A tyrosine on a strand of the BrnT family toxin lay in the middle of the site examined here, with glutamates to one side and a helix bearing proline, methionine and another tyrosine to the other. The binder was a 90-residue minibinder with two helices. All structures and binding outcomes came from computational prediction, and none was measured.

Target sequence: MNDYEWDESKRLSNVAKHRIDFAAVNEFEWETAHAEESDRYGEIRYAATGYIGSRLHRVIYTIRGDRKRIISIRKASPREMREYAQA

Starting binder sequence: MSDKEIEKILRKEYRRIYKLAAKQQLDLLKLLDGSGLSPSEKEKILKEFEEKQEKVMKKYRKIIKKFEKKNGKKKKKKKKKKKKKKKKKQ

Predicted complex (target, then binder):
Amino acid sequence: MNDYEWDESKRLSNVAKHRIDFAAVNEFEWETAHAEESDRYGEIRYAATGYIGSRLHRVIYTIRGDRKRIISIRKASPREMREYAQA
Amino acid sequence: MSDKEIEKILRKEYRRIYKLAAKQQLDLLKLLDGSGLSPSEKEKILKEFEEKQEKVMKKYRKIIKKFEKKNGKKKKKKKKKKKKKKKKKQ
């Protein structure tokens, strides 16, 4: 049973931009992640900062039914690392 | 102390350890930026830090998974009750 879904075009774009395949989200540590939500023209979008391996990553996603729809994954910025440490 | 209470304490400590690791990594990146070290030496130092942190994180994750299994048996029992009730209504 898949907990995640994504557009193939966005997966390829993410690999080109960030050198990270969306499949890496299967290693994302949700238990220690900090997630934020925002409303973008009636679309609720989430941004989670958490570990993949020993590096903090930023995952942007939406919720569709029981699944997370992945929009982007990249390494966390210094600001996002600081916010994670302070939360 | 119950298994549920122990799991809650362990999760709080696990989160605290991860937050500390993030602060330490950030501080290390700032120090390396000002160091004059080569990119290859900076990467070596970062990898050593990350490997040590991963060992600590793995230990806590194993312990937490042990208590998740115990509490998961209780959650499975509750989930079966909900499924049976929903099926009966249909």

In the starting model, the binder's first helix ran from the target's Glu31 and Thr32, past the central Tyr51, to Pro78, Met81, Arg82 and Tyr84. Its second helix met the target's Glu29, Tyr51, Ser54 and Arg55. All replacements were made in the binder, and each mutant was compared with the parent sequence, meaning the best design up to that point.

The K81L mutant was expected to bind the target about as well as the parent sequence. Neither lysine nor leucine at this second-helix position made steady contact with the target. The binder's Arg15 stopped packing against the target's Thr32, at no evident cost, and the replacement was not kept.

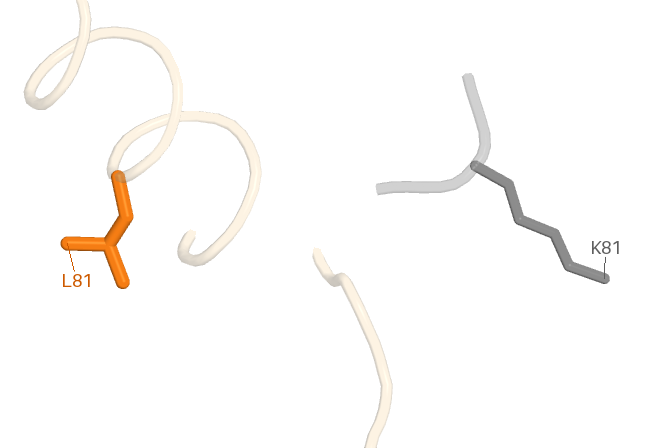
K81L, with the old binder laid onto the new pose and no target residue near enough to draw; in the close-ups, old side chains are gray, new ones orange and target residues blue. In every panel, a dashed line is a polar contact in that particular model; a bond that most other predictions lack is treated as absent in the text.

Q25R on the binder sent predicted binding far below that of the parent sequence. Gln25, on the first helix, had packed against the target's Met81, whereas the mutant could not be placed on the target with confidence. A longer, positively charged side chain may have been hard to accommodate between that methionine and the target's nearby Arg55, although no reliable structure supported this inference. Gln25 was retained.

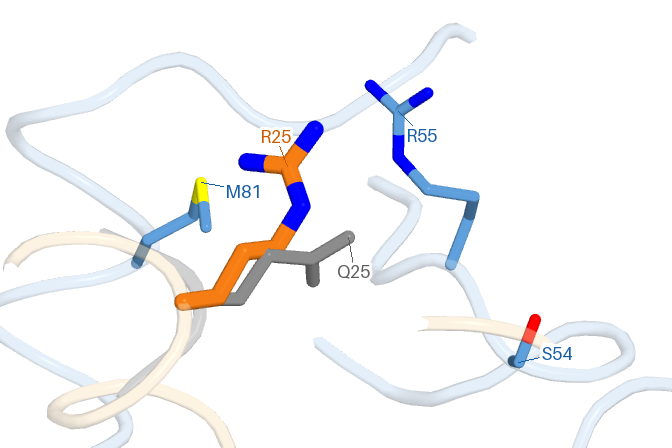
Q25R laid onto the earlier design's pose, with the target's Ser54, Arg55 and Met81.

The affinity of the Y18A+L26W mutant was estimated to be far higher than that of the parent sequence. On the first helix, Tyr18 had packed against the target's Glu29, Thr32, Tyr51 and Tyr84. Ala18 kept only the packing and backbone hydrogen bond with Tyr51. Trp26 lay against the target's Pro78 and Arg82, as Leu26 had. The contacts alone did not explain the gain, though removing a bulky ring may have let the helix sit more comfortably. The comparison could not separate the two replacements, and both entered the parent sequence.

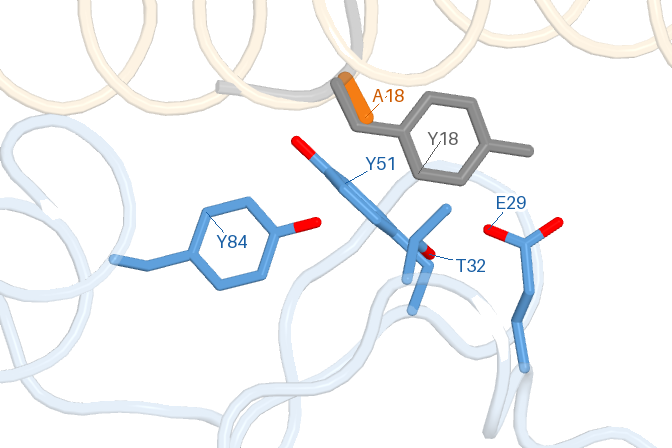
Y18A, with the target's Glu29, Thr32, Tyr51 and Tyr84.

The Q53S mutant was predicted to bind less tightly than the parent sequence. Glutamine and serine at this second-helix position both only grazed the target's Ser54, so the contacts offered no explanation. Serine generally stabilizes helices less well than glutamine, which may have mattered. The replacement was dropped.

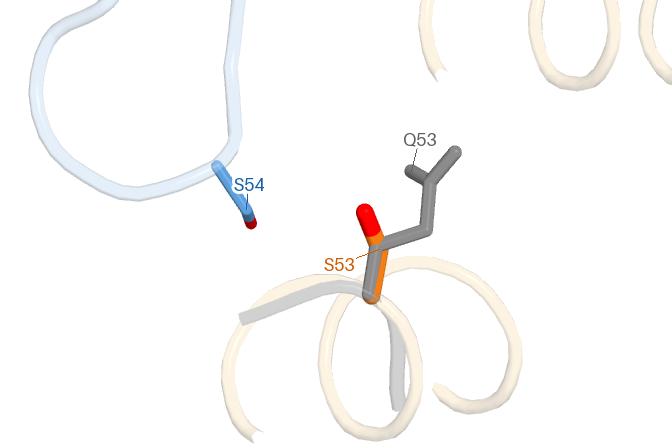
Q53S, with the target's Ser54.

With K47E+M57R+R61K on the binder's second helix, predicted binding rose above that of the parent sequence. Met57 had packed against the target's Tyr51 and Ser54. Arg57 still lay against Tyr51, but also formed a salt bridge with the target's Glu29 and a hydrogen bond to the backbone of Gly53. These polar contacts had belonged to Arg61, one helical turn away, whose successor Lys61 only brushed Glu29. One side chain thus took over both the packing and the polar roles.

Position 47 had no steady target contact before or after, although the binder's Glu43 gained a salt bridge with the target's Arg55. On the first helix, Tyr14 shifted its packing from the target's Glu29 to Glu31, and Ala18 from Tyr51 to Thr32. No single replacement could be credited from this mutant, and all three were carried forward.

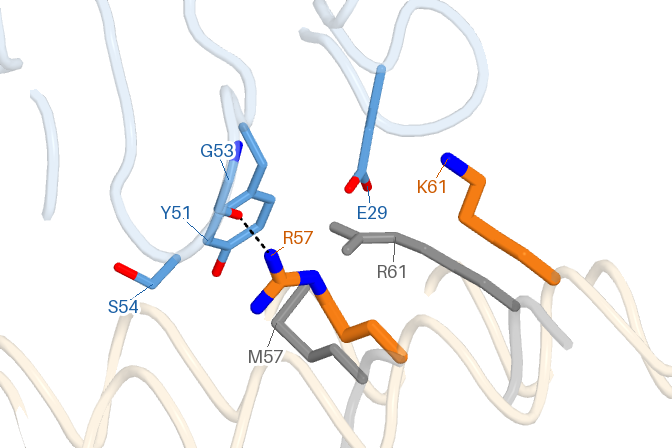
M57R+R61K, with the target's Glu29, Tyr51, Gly53 and Ser54.

The affinity of the K19R+K87L mutant was estimated to be close to that of the parent sequence. Lys19, on the first helix, had donated a hydrogen bond to the backbone of the target's terminal Ala87. Arg19 instead bonded to the backbone of Thr32 and to both backbone and side chain of Tyr84, and packed against Tyr84 and Ala85. The binder's position 87 had no steady contact in either form. The richer network brought no predicted benefit, and neither replacement was kept.

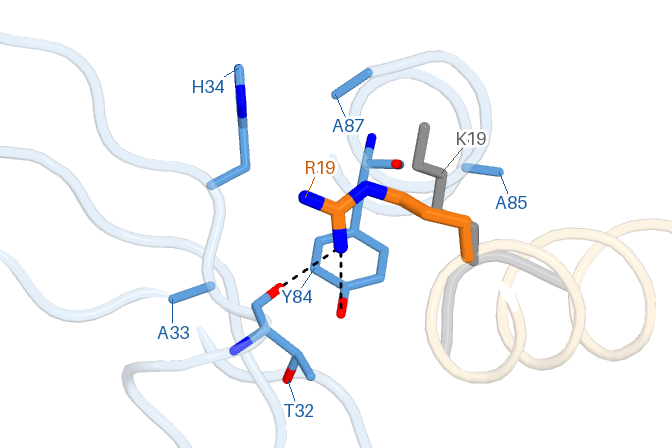
K19R, with the target's Thr32, Ala33, His34, Tyr84, Ala85 and Ala87.

The R57N mutant was expected to bind far less tightly than the parent sequence. Asn57 only skimmed the target's Gly53, giving up the hydrogen bond there, the salt bridge with Glu29 and the packing on Tyr51. The binder's Glu43 also lost its salt bridge with the target's Arg55. This single replacement isolated the value of Arg57, which was retained: a short, neutral amide apparently could neither span the same distance nor complement the glutamate's charge.

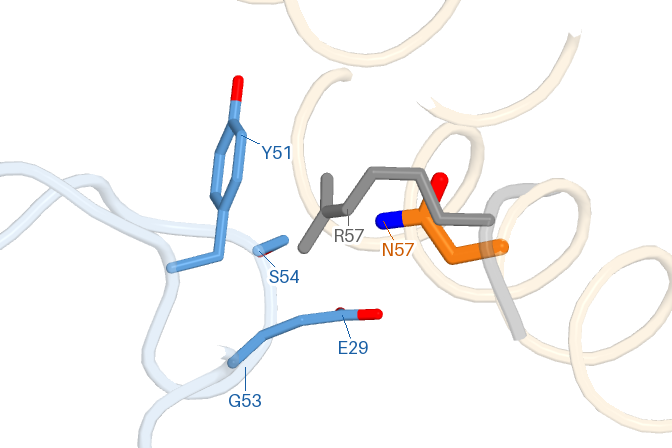
R57N, with the target's Glu29, Tyr51, Gly53 and Ser54.

K19F+L46I on the binder lowered predicted binding sharply relative to the parent sequence. Phe19 packed against the target's His34, Tyr84 and Ala87, but could not donate the hydrogen bond that lysine had. On the second helix, Leu46 had lightly touched the target's Arg55, whereas Ile46 made no steady contact. The binder also lost the bonds from its Ala18 backbone to Tyr51 and from its Glu43 to Arg55. Losing a donor at position 19 was a plausible cause, but the branched isoleucine could also have contributed. Both were discarded.

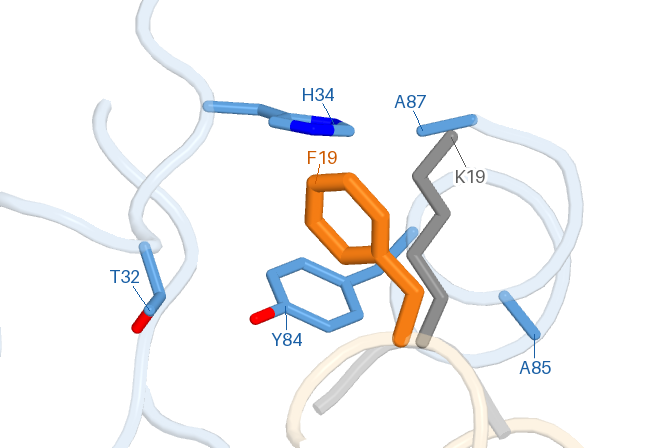
K19F, with the target's Thr32, His34, Tyr84, Ala85 and Ala87.

The affinity of the single K19R mutant was estimated to be similar to that of the parent sequence. Arg19 again hydrogen-bonded to the target's Thr32 and Tyr84 and packed on Tyr84 and Ala85, this time also keeping the bond to the Ala87 backbone. Elsewhere, the binder's Arg11 gained packing on the target's Glu31, while its Ala18 lost the backbone bond to Tyr51. Either long, positively charged donor appeared adequate here, and Lys19 stayed.

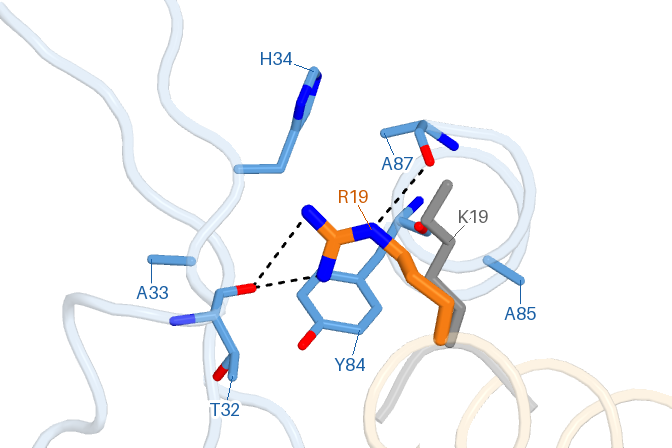
K19R, with the target's Thr32, Ala33, His34, Tyr84, Ala85 and Ala87.

The L29V mutant was predicted to bind less tightly than the parent sequence. The binder's Leu29, on the first helix, had packed against the target's Met81, and valine made no steady contact. Being shorter, valine probably fell short of the methionine, and its branching close to the backbone is also less suited to a helix. Leu29 was retained.

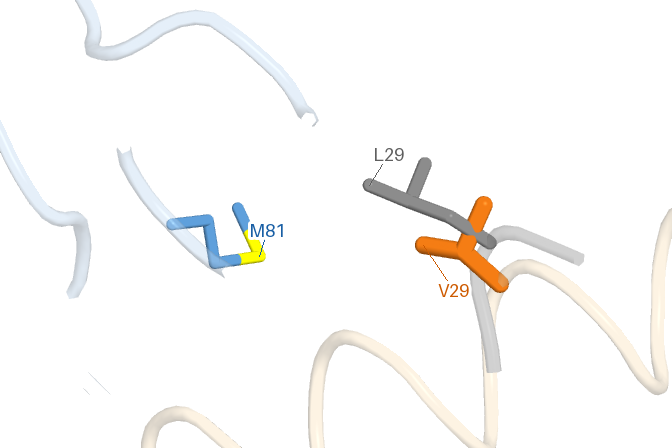
L29V, with the target's Met81.

With R15E+E54Y+R57D on the binder, predicted binding dropped far below that of the parent sequence, and no trustworthy pose emerged. Arg15 and Arg57 had formed salt bridges with the target's Glu31 and Glu29, respectively. The binder's Glu54 had packed on the target's Gly53 and Ser54 and hydrogen-bonded to the Ser54 backbone. The charge reversals would have set acids against acids, and the tyrosine added bulk beside a target loop. Repulsion was a likely contributor, but the effects could not be separated, and none of the replacements was adopted.

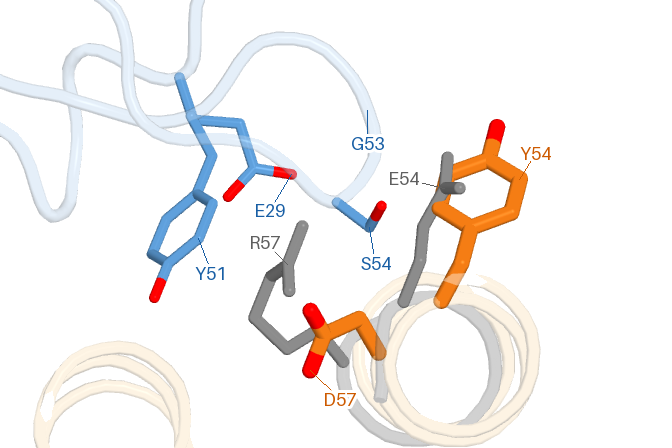
E54Y+R57D, with the target's Glu29, Tyr51, Gly53 and Ser54.

The affinity of the L46K+R57M mutant was estimated to be lower than that of the parent sequence. Lys46 lost leucine's marginal contact with the target's Arg55. Met57 preserved the packing on Tyr51 but not the polar contacts with Glu29 and Gly53, and the binder's Glu54 lost its hydrogen bond to the Ser54 backbone. The decline was smaller than with R57N, consistent with a long nonpolar chain doing part of arginine's job, although L46K complicated that comparison. The parent sequence was unchanged.

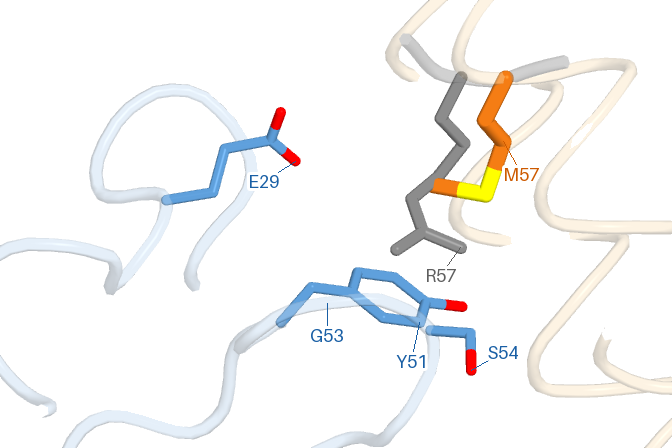
R57M, with the target's Glu29, Tyr51, Gly53 and Ser54.

The A18V+R57Y+K61V mutant was expected to bind far less tightly than the parent sequence. Its position on the target was uncertain, so new contacts could not be assigned. Ala18 had sat against the target's Thr32 and Tyr51, where valine may have been too bulky. Tyr57 lacked the charge that had paired with Glu29, and Val61 removed a lysine at the fringe of the same glutamate. Any of these could have contributed, and all were rejected.

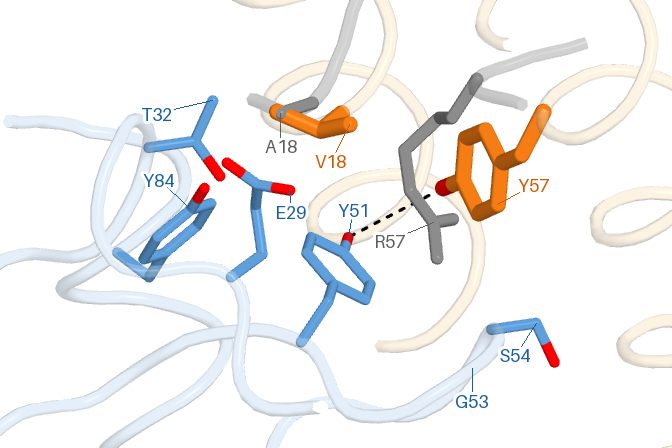
A18V+R57Y, with the target's Glu29, Thr32, Tyr51, Gly53, Ser54 and Tyr84.

W26L on the binder raised predicted binding above that of the parent sequence. Leucine packed against the target's Pro78, Met81 and Arg82, just as tryptophan had in the parent. The binder's Arg11 gained packing on the target's Glu31, and its Ala22 lost contact with Ala85. These small shifts did not clearly explain the gain, but the smaller side chain may have fitted the target helix more easily. This reversion was carried forward, and it suggested that the earlier gain from Y18A+L26W had come from the alanine.

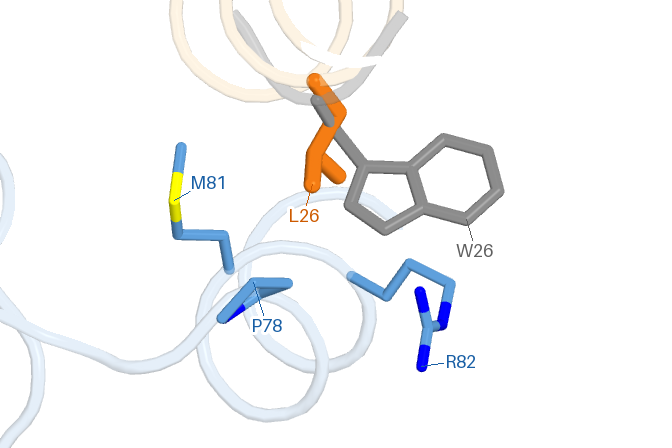
W26L, with the target's Pro78, Met81 and Arg82.

The affinity of the R15K mutant was estimated to be close to that of the parent sequence. Arg15, on the first helix, had formed a salt bridge with the target's Glu31, whereas Lys15 only grazed Glu31 and Thr32. That bridge thus appeared dispensable, perhaps because the charge was preserved and the binder's Arg11 also paired with Glu31. Arg15 stayed.

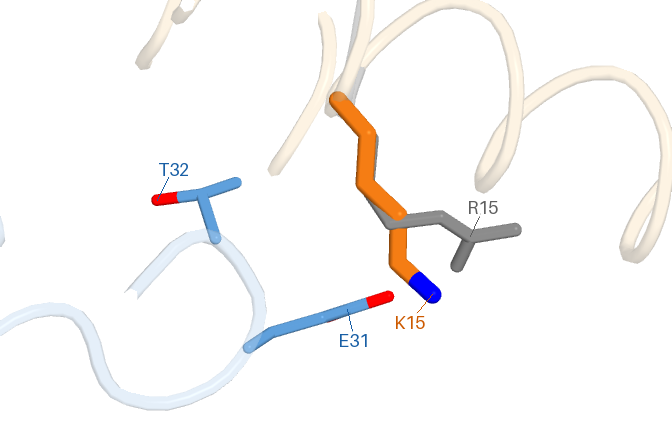
R15K, with the target's Glu31 and Thr32.

The K81L mutant, made in the current background, was again predicted to bind about as well as the parent sequence. Neither side chain had steady contact with the target, consistent with a position outside the interface, and the replacement was not kept.

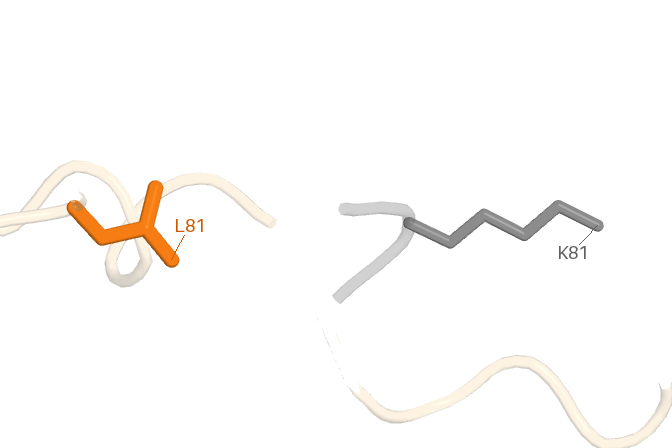
K81L, with the old binder laid onto the new pose and no target residue near enough to draw.

The best design overall carried Y18A+K47E+M57R+R61K relative to the start. It was predicted to bind far more tightly than the starting binder, and its interface was modelled with confidence.

Final binder sequence: MSDKEIEKILRKEYRRIAKLAAKQQLDLLKLLDGSGLSPSEKEKILEEFEEKQEKVRKKYKKIIKKFEKKNGKKKKKKKKKKKKKKKKKQ

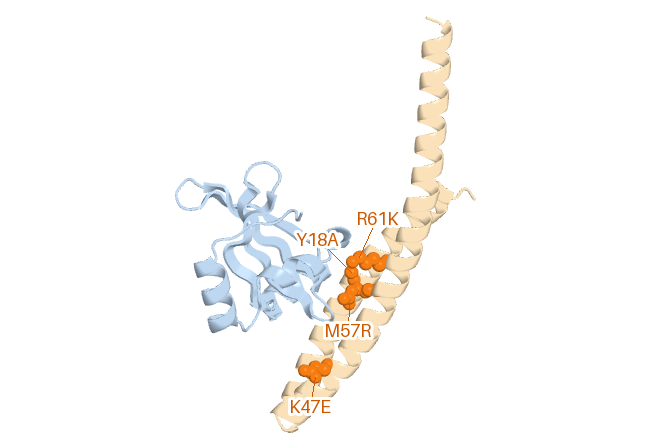
The whole final complex, with the target in pale blue, the binder in pale orange and the side chains that differ from the start as orange spheres.

Taken together, the predictions favored an arginine at binder position 57, long enough to lie against the target's Tyr51 while pairing with Glu29 and bonding to the Gly53 backbone. On the first helix they favored small residues opposite Tyr51, with alanine at 18 and the unvaried Ala22 both making backbone hydrogen bonds to it. Along the target's Pro78, Met81 and Arg82, they preferred leucine to tryptophan at binder position 26 and leucine to valine at 29, although Leu29 was not among the final model's contacts. Glutamine was favored at 25, where it finally bonded to the target's Ser54 backbone, and at 53.

Around this core, the favored design matched the target's charges and backbone groups. The binder's Arg11 and Arg15 faced Glu31, its Tyr14 hydrogen-bonded to Glu29, its Glu43 and Glu50 paired with Arg55, and its Glu54 bonded to the Ser54 backbone. Lysine and arginine served about equally at binder positions 15 and 19. The predictions argued against arginine at 25 and a short or uncharged residue at 57. Less certainly, since these were tested only in combinations, they disfavored acids facing Glu29 and Glu31, anything bulkier than alanine at 18, and phenylalanine at 19. Leucines at the binder's non-contacting positions 81 and 87 offered no predicted benefit.